Mutations in a two-helix minibinder against a bacterial chemotaxis receptor

A surface made of long helices poses an awkward chemical problem. The target here is a methyl-accepting chemotaxis protein from Shewanella psychrophila, or possibly one domain of it; proteins of this family are receptors that help bacteria steer by chemical signals. Its binding site is a strip of helix surface on which greasy side chains (Ile22, Leu26, Ile29, Met32, Ile36, Ile57) alternate with small polar ones (Ser25, Thr60, Asn63, Thr64, Ser71, Thr74). Charges are few and scattered: Lys11, Glu18, Glu28 and Arg53. A binder must cover the greasy patches without stranding the polar groups between them, and must place its own charges where they meet a partner.

Target sequence: MIGYSEETVAKSHQVSEELKNIAISLSEISLMSHQISEAASEQLTAGEDSAIRIVNISETAENTASVSHSSHATSAQIQLLTMNLEKEVQKFAI

The starting design is a minibinder of 63 residues with two helices. The first is rich in lysine and leucine, the second in threonine. Leucines from both helices, among them Leu8, Leu12, Leu26, Leu57, Leu60 and Leu61, cover the target's hydrophobic patches, while polar and charged side chains work around them.

Starting design: SPPWMKKLAKKLAKKVAKHEKRNKKLEKLVAELTGDETTVTTIKTTTTKTTTKAKKLIKLLMM

Every structure described here is a computed model, and every effect on binding is a computed ranking, not a laboratory measurement. Each trial was compared with the template, meaning the best-ranked design up to that point.

The first trial made the mutation Met63→Ser. Met63 is the last residue of the binder, in a loop after the second helix, and it made only slight contact with the target's Arg53. The variant ranked higher than the starting design and became the template. In its model, the backbone of Ser63 forms a hydrogen bond to Arg53. A likely reason is that a long hydrophobic side chain gains little beside a charged residue, where a small polar one is more at home.

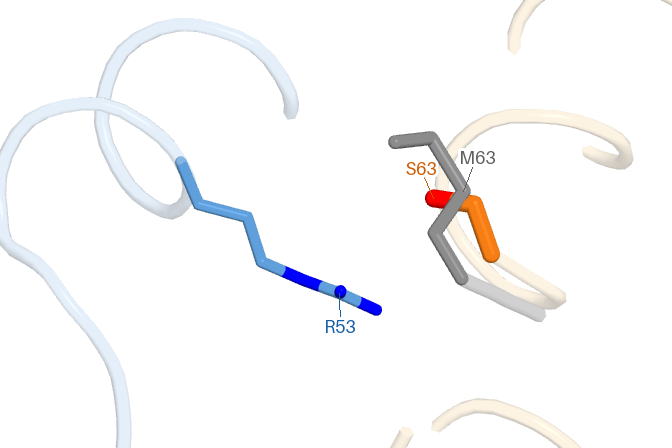
Met63→Ser, with the old side chain in gray, the new one in orange and the target's Arg53 in blue. The close-ups each come from a single predicted structure, whose polar contacts are dashed; a bond that most other predictions lack is treated as absent in the text.

The next trial took Leu57→Ala, in the second helix. Leu57 sat against the target's Ile36, Thr60 and Ala61, filling space between the two proteins. The mutation is predicted to be very damaging, so the template kept its leucine. The model of the variant was too uncertain for its contacts to be read. The probable cause is lost hydrophobic bulk: alanine is too small to cover what leucine covered.

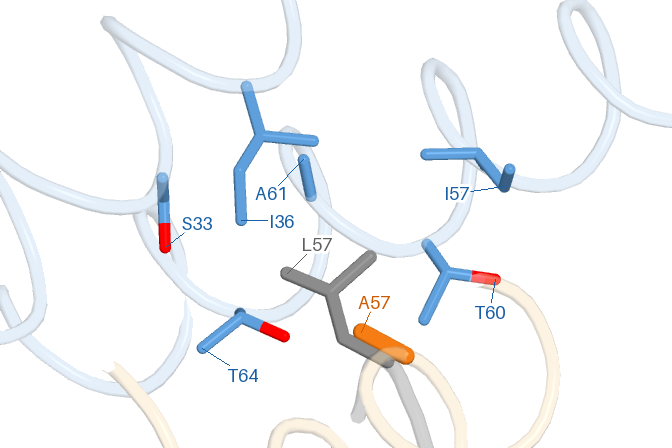
Leu57→Ala, with the target's Ser33, Ile36, Ile57, Thr60, Ala61 and Thr64.

Met5→Arg came next, near the start of the first helix. Met5 rested against the target's Ile57. Predicted affinity increased, and the variant became the template. Arg5 forms a salt bridge with the target's Asp49, although it also lies near Arg53, which carries the same charge. Elsewhere, the binder's Trp4 gained contact with Ala40 and its Lys53 lost contact with Val67. The attraction to Asp49 may outweigh both the repulsion from Arg53 and the loss of the methionine's hydrophobic contact.

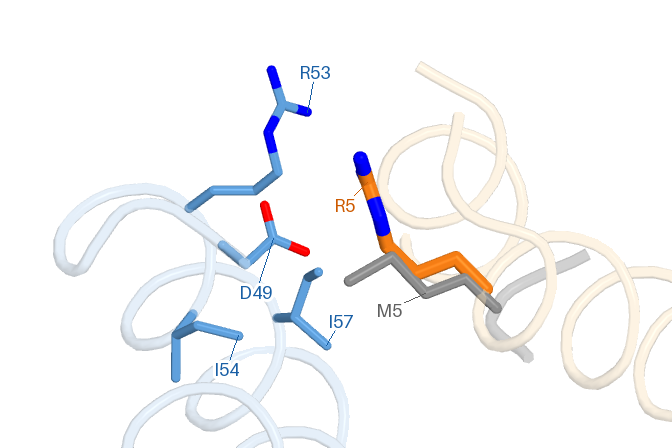
Met5→Arg, with the target's Asp49, Arg53, Ile54 and Ile57.

The following trial tested Arg22→Gln, in the middle of the first helix. In the template, Arg22 lay against the target's Glu18, Asn21 and Ile22, and its side chain formed a hydrogen bond to the backbone of Asn21. The variant ranked far lower, and the template stayed as it was. Gln22 found quite different neighbors, resting on Ser70 and Ser71 with a hydrogen bond to Thr74, while the binder's Trp4, Leu8 and His19 each lost a contact. Glutamine is polar but shorter than arginine and uncharged, so it probably could not replace what arginine did at the original place.

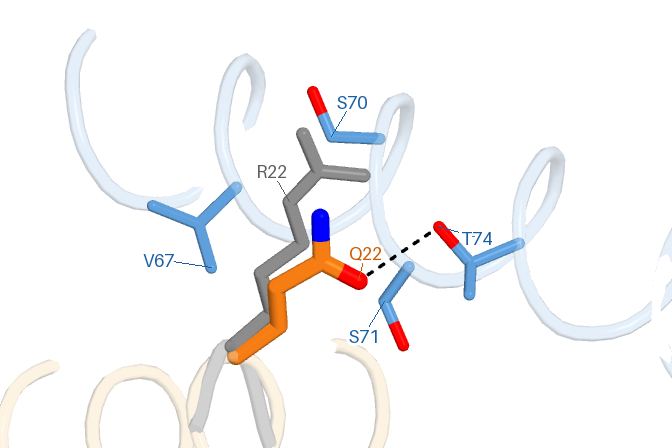
Arg22→Gln, with the old binder laid onto the new pose and the target's Val67, Ser70, Ser71 and Thr74.

Lys53→Arg was then tried in the second helix. Lys53 touched the target's Asn63 and Thr64, and its backbone formed a hydrogen bond to Thr64. The mutation is predicted to be tolerated, with no real change in rank, and the template was kept. Arg53 of the binder held on to Thr64, including the backbone hydrogen bond, but no longer touched Asn63. The result is unsurprising, since both side chains are long and positively charged and the backbone bond does not depend on which one is present.

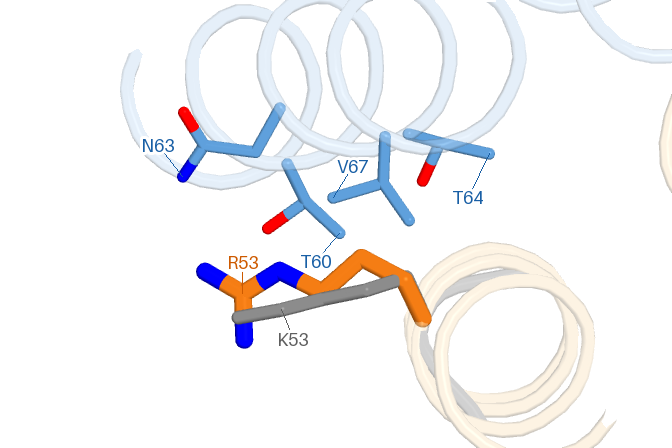
Lys53→Arg in the binder, with the target's Thr60, Asn63, Thr64 and Val67.

Position 22 was mutated again, this time Arg22→Asn. The template's arginine still had the contacts already described, with Glu18, Asn21 and Ile22 of the target. This mutation is predicted to be severely harmful, and it was not carried forward. Asn22 made no lasting contact with the target, and the whole binder shifted. Contacts from the binder's Trp4 to Ala40, Leu33 to Leu85 and Ile43 to Ile78 disappeared. Asparagine is shorter still than glutamine and also uncharged, which again suggests that a small polar group cannot stand in for arginine here.

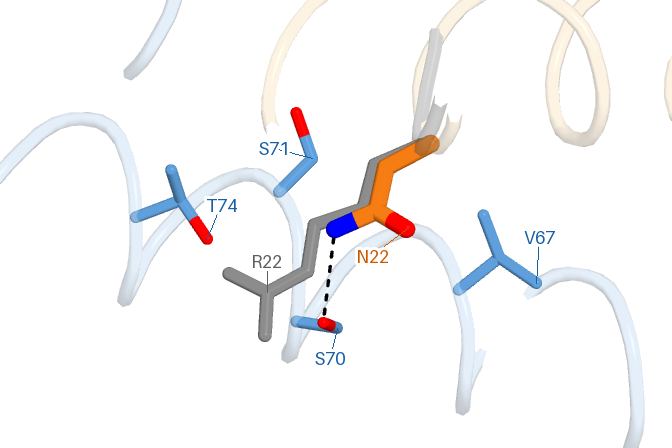
Arg22→Asn, with the old binder laid onto the new pose and the target's Val67, Ser70, Ser71 and Thr74.

In the trial after that, Lys25→Met replaced a charged residue of the first helix with a hydrophobic one. Lys25 lay along the target's Glu18 and formed a salt bridge with it. The variant ranked level with the template, which was left unchanged. Met25 still touched Glu18, but the salt bridge was gone. The binder's Lys15 also lost Met32, and its Arg22 lost the hydrogen bond to the backbone of Asn21. Methionine is about as long as the uncharged part of lysine, which may be why contact survived; the salt bridge itself seems to have counted for little.

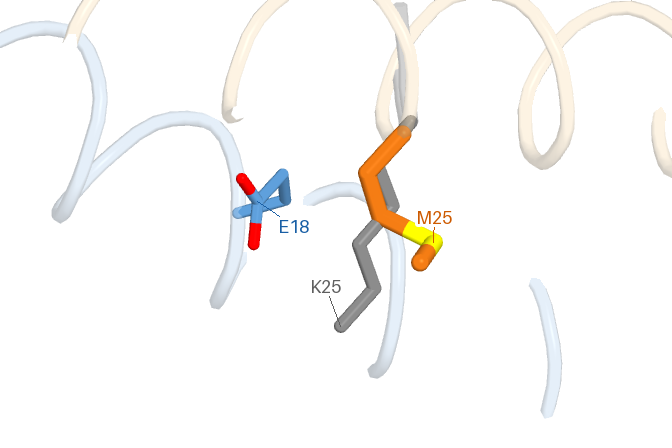
Lys25→Met, with the target's Glu18.

Asn23→Ala followed, also in the first helix. Asn23 rested against the target's Ile22. The swap is predicted to be harmless, neither raising nor lowering the rank noticeably, and the template remained in place. Ala23 had only a faint contact with Ile22. The binder's Leu29 gained Glu18, while Lys15 lost Met32 and Thr46 lost Thr74. A polar asparagine has little to offer a hydrophobic isoleucine, so trimming it probably cost little.

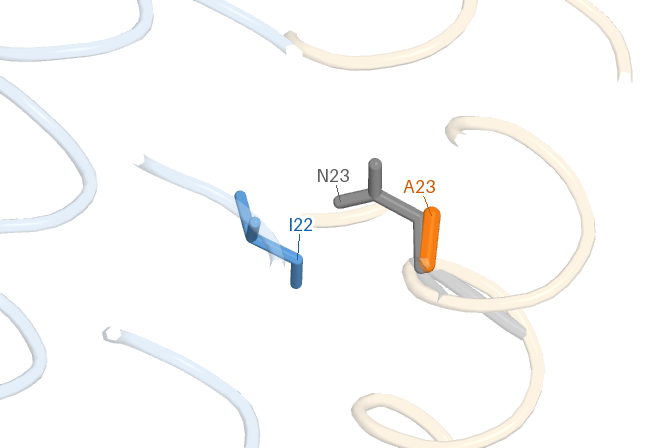
Asn23→Ala, with the target's Ile22.

Another trial exchanged one positive charge for another, Lys15→Arg, in the first helix. Lys15 touched the target's Glu28 and Met32. Predicted affinity was essentially unchanged, and the template kept its lysine. Arg15 stayed against Glu28 but let go of Met32. Either side chain can offer a positive charge to the glutamate, a plausible reason for the even result.

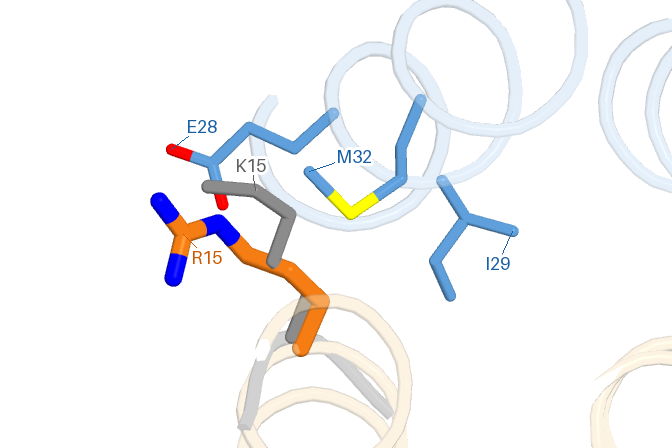
Lys15→Arg, with the target's Glu28, Ile29 and Met32.

Arg22→Lys then asked a sharper question of position 22, because lysine keeps the positive charge. The arginine's neighbors were, as before, the target's Glu18, Asn21 and Ile22, with its side chain bonded to the backbone of Asn21. The variant ranked far lower, and the template was retained. Its model was not reliable enough to show what Lys22 touches. Taken with glutamine and asparagine, this suggests that positive charge alone is not sufficient; arginine's larger, flat end group, which can form several hydrogen bonds, may matter too.

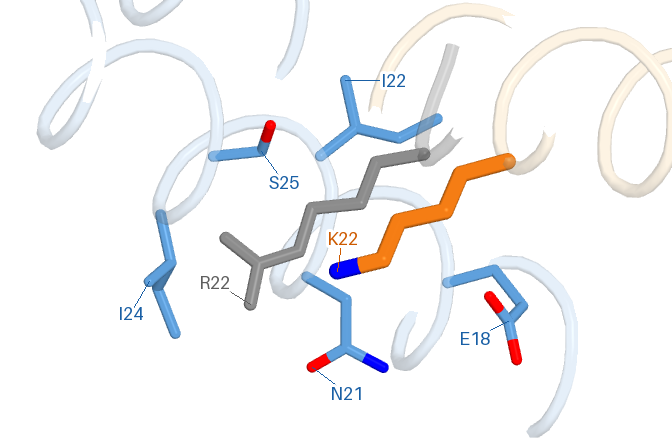
Arg22→Lys, with the target's Glu18, Asn21, Ile22, Ile24 and Ser25.

The next mutation, Leu26→Tyr, enlarged a hydrophobic residue of the first helix. Leu26 nestled against the target's Glu18, Leu19 and Ile22. The change is predicted to be highly damaging, and the leucine stayed in the template. Once more the model gave no dependable picture of the new contacts. Tyrosine is bulkier than leucine and carries a polar hydroxyl, so it may simply not suit a place shaped around a compact greasy side chain.

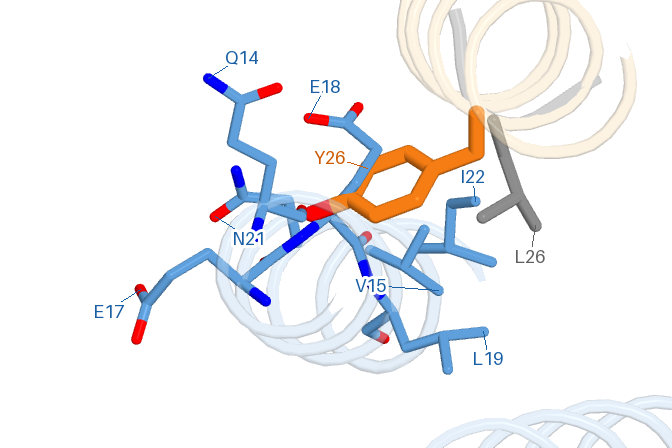
Leu26→Tyr, with the variant laid onto the earlier design's pose and the target's Gln14, Val15, Glu17, Glu18, Leu19, Asn21 and Ile22.

A similar exchange, Leu60→Tyr, was made toward the end of the second helix. Leu60 touched the target's Asn56, Ile57 and Thr60. Predicted affinity decreased, clearly but not as drastically as with tyrosine at position 26, and the template was unchanged. Tyr60 kept Asn56 and Thr60 but lost Ile57, and the binder's Leu8 lost Met32. The larger, partly polar ring seems a poorer match for the isoleucine than leucine was.

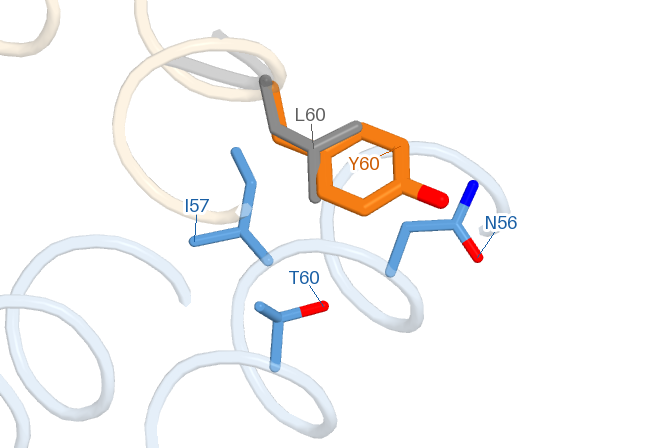
Leu60→Tyr in the binder, with the target's Asn56, Ile57 and Thr60.

Position 53 returned with Lys53→Ala, which removes most of the side chain. The lysine touched the target's Asn63 and Thr64, with its backbone bonded to Thr64. This mutation is predicted to be advantageous, and the variant became the template. Ala53 kept both the backbone hydrogen bond and the contact with Thr64, and gave up Asn63; at a distance, the binder's Lys15 lost Met32. The long charged chain had no opposite charge among its contacts, so a small residue may fit better. The neutral result with arginine, another long cation, agrees with that reading.

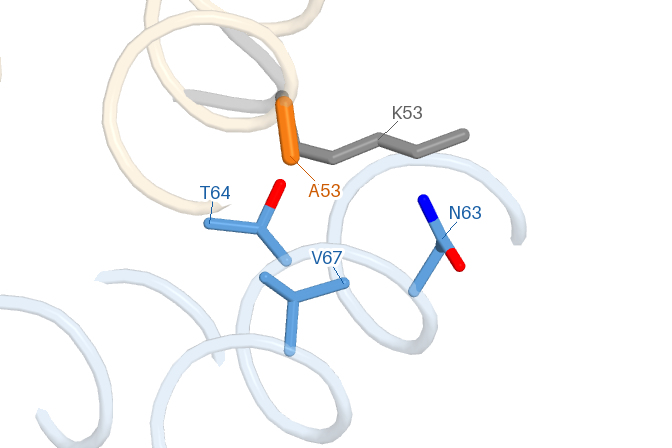
Lys53→Ala, with the target's Asn63, Thr64 and Val67.

Thr46→Ala was tried on this new template, in the second helix. Thr46 lay against the target's Ser71 and Thr74. The mutation is predicted to be tolerated, with the rank about the same, and threonine was kept. Ala46 still touched Thr74, and its backbone formed a hydrogen bond to Ser71. Both residues are small, and the backbone bond does not need the threonine's hydroxyl.

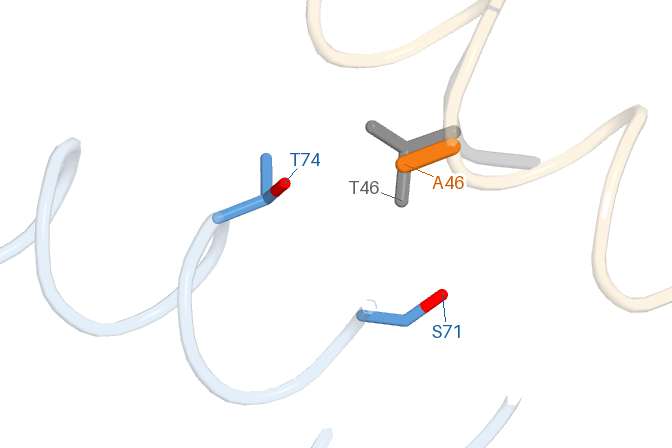
Thr46→Ala, with the target's Ser71 and Thr74.

The trial that came next placed a negative charge in the second helix with Thr38→Glu. Thr38 had no lasting contact with the target. The variant ranked about equal to the template, which did not change. Glu38 made no lasting contact either, and a residue this far from the partner would be expected to have little influence on binding.

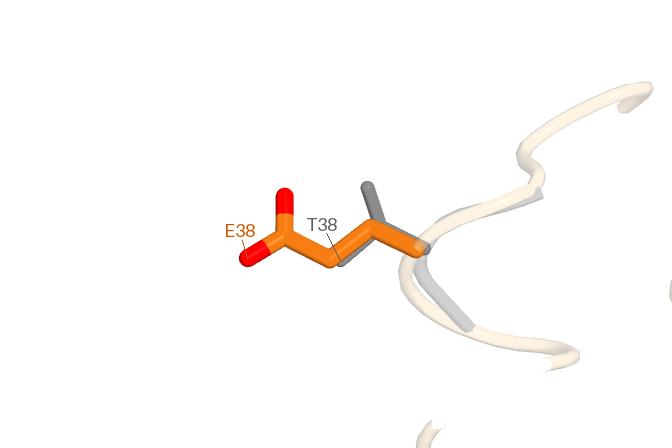
Thr38→Glu, where no target residue is close enough to be drawn.

The last trial revisited the first helix with Lys25→Arg. Lys25 lay along the target's Glu18 and formed a salt bridge with it. The swap is predicted to be harmless, giving no meaningful change in rank, and the template kept its lysine. Arg25 made the same contact and the same salt bridge, as the shared positive charge would suggest.

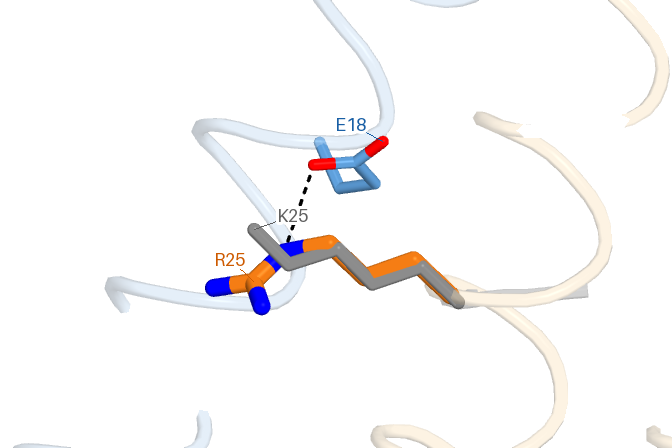
Lys25→Arg, with the target's Glu18.

The best design overall was therefore the one carrying Met63→Ser, Met5→Arg and Lys53→Ala. It ranked far higher than the starting design, and its interface was modelled with confidence.

Final design: SPPWRKKLAKKLAKKVAKHEKRNKKLEKLVAELTGDETTVTTIKTTTTKTTTAAKKLIKLLMS

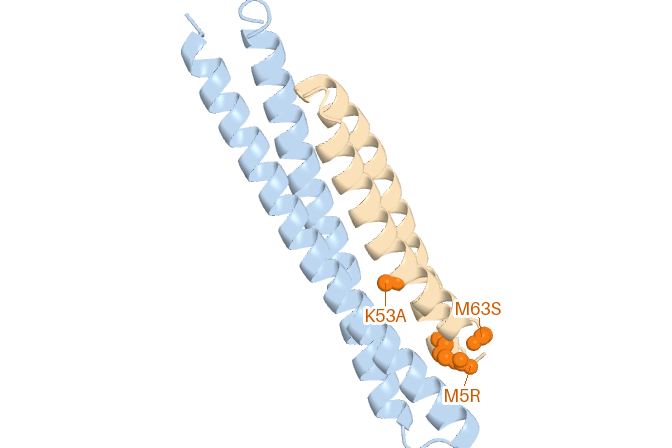
The whole final complex, with the target in pale blue, the binder in pale orange and the side chains that differ from the start as orange spheres.

What does this target want from a binder? The predictions favor leucine where the target is greasy. Leu57 should keep its bulk against Ile36, Ile57, Thr60 and Ala61, and Leu26 and Leu60 should not give way to tyrosine. Leu8, Leu12 and Leu61 cover similar hydrophobic ground, but they were never mutated, so their importance is only presumed.

Position 22 favors arginine: glutamine, asparagine and lysine all ranked far lower. Its hydrogen bond to Asn21 is not the whole explanation, since that bond was also missing from the Lys25→Met variant, which held its rank.

Small residues are favored at position 53, where the backbone meets Thr64, and at position 63, beside Arg53 of the target. Arginine is favored over methionine at position 5, though the reason is less certain, because its salt bridge to Asp49 does not appear in the final model. Positions 15, 23, 25, 38 and 46 accepted the changes tried and leave room for other needs. Above all, the predictions advise against shrinking the central leucine at 57, putting tyrosine in place of leucine at 26 or 60, and replacing Arg22.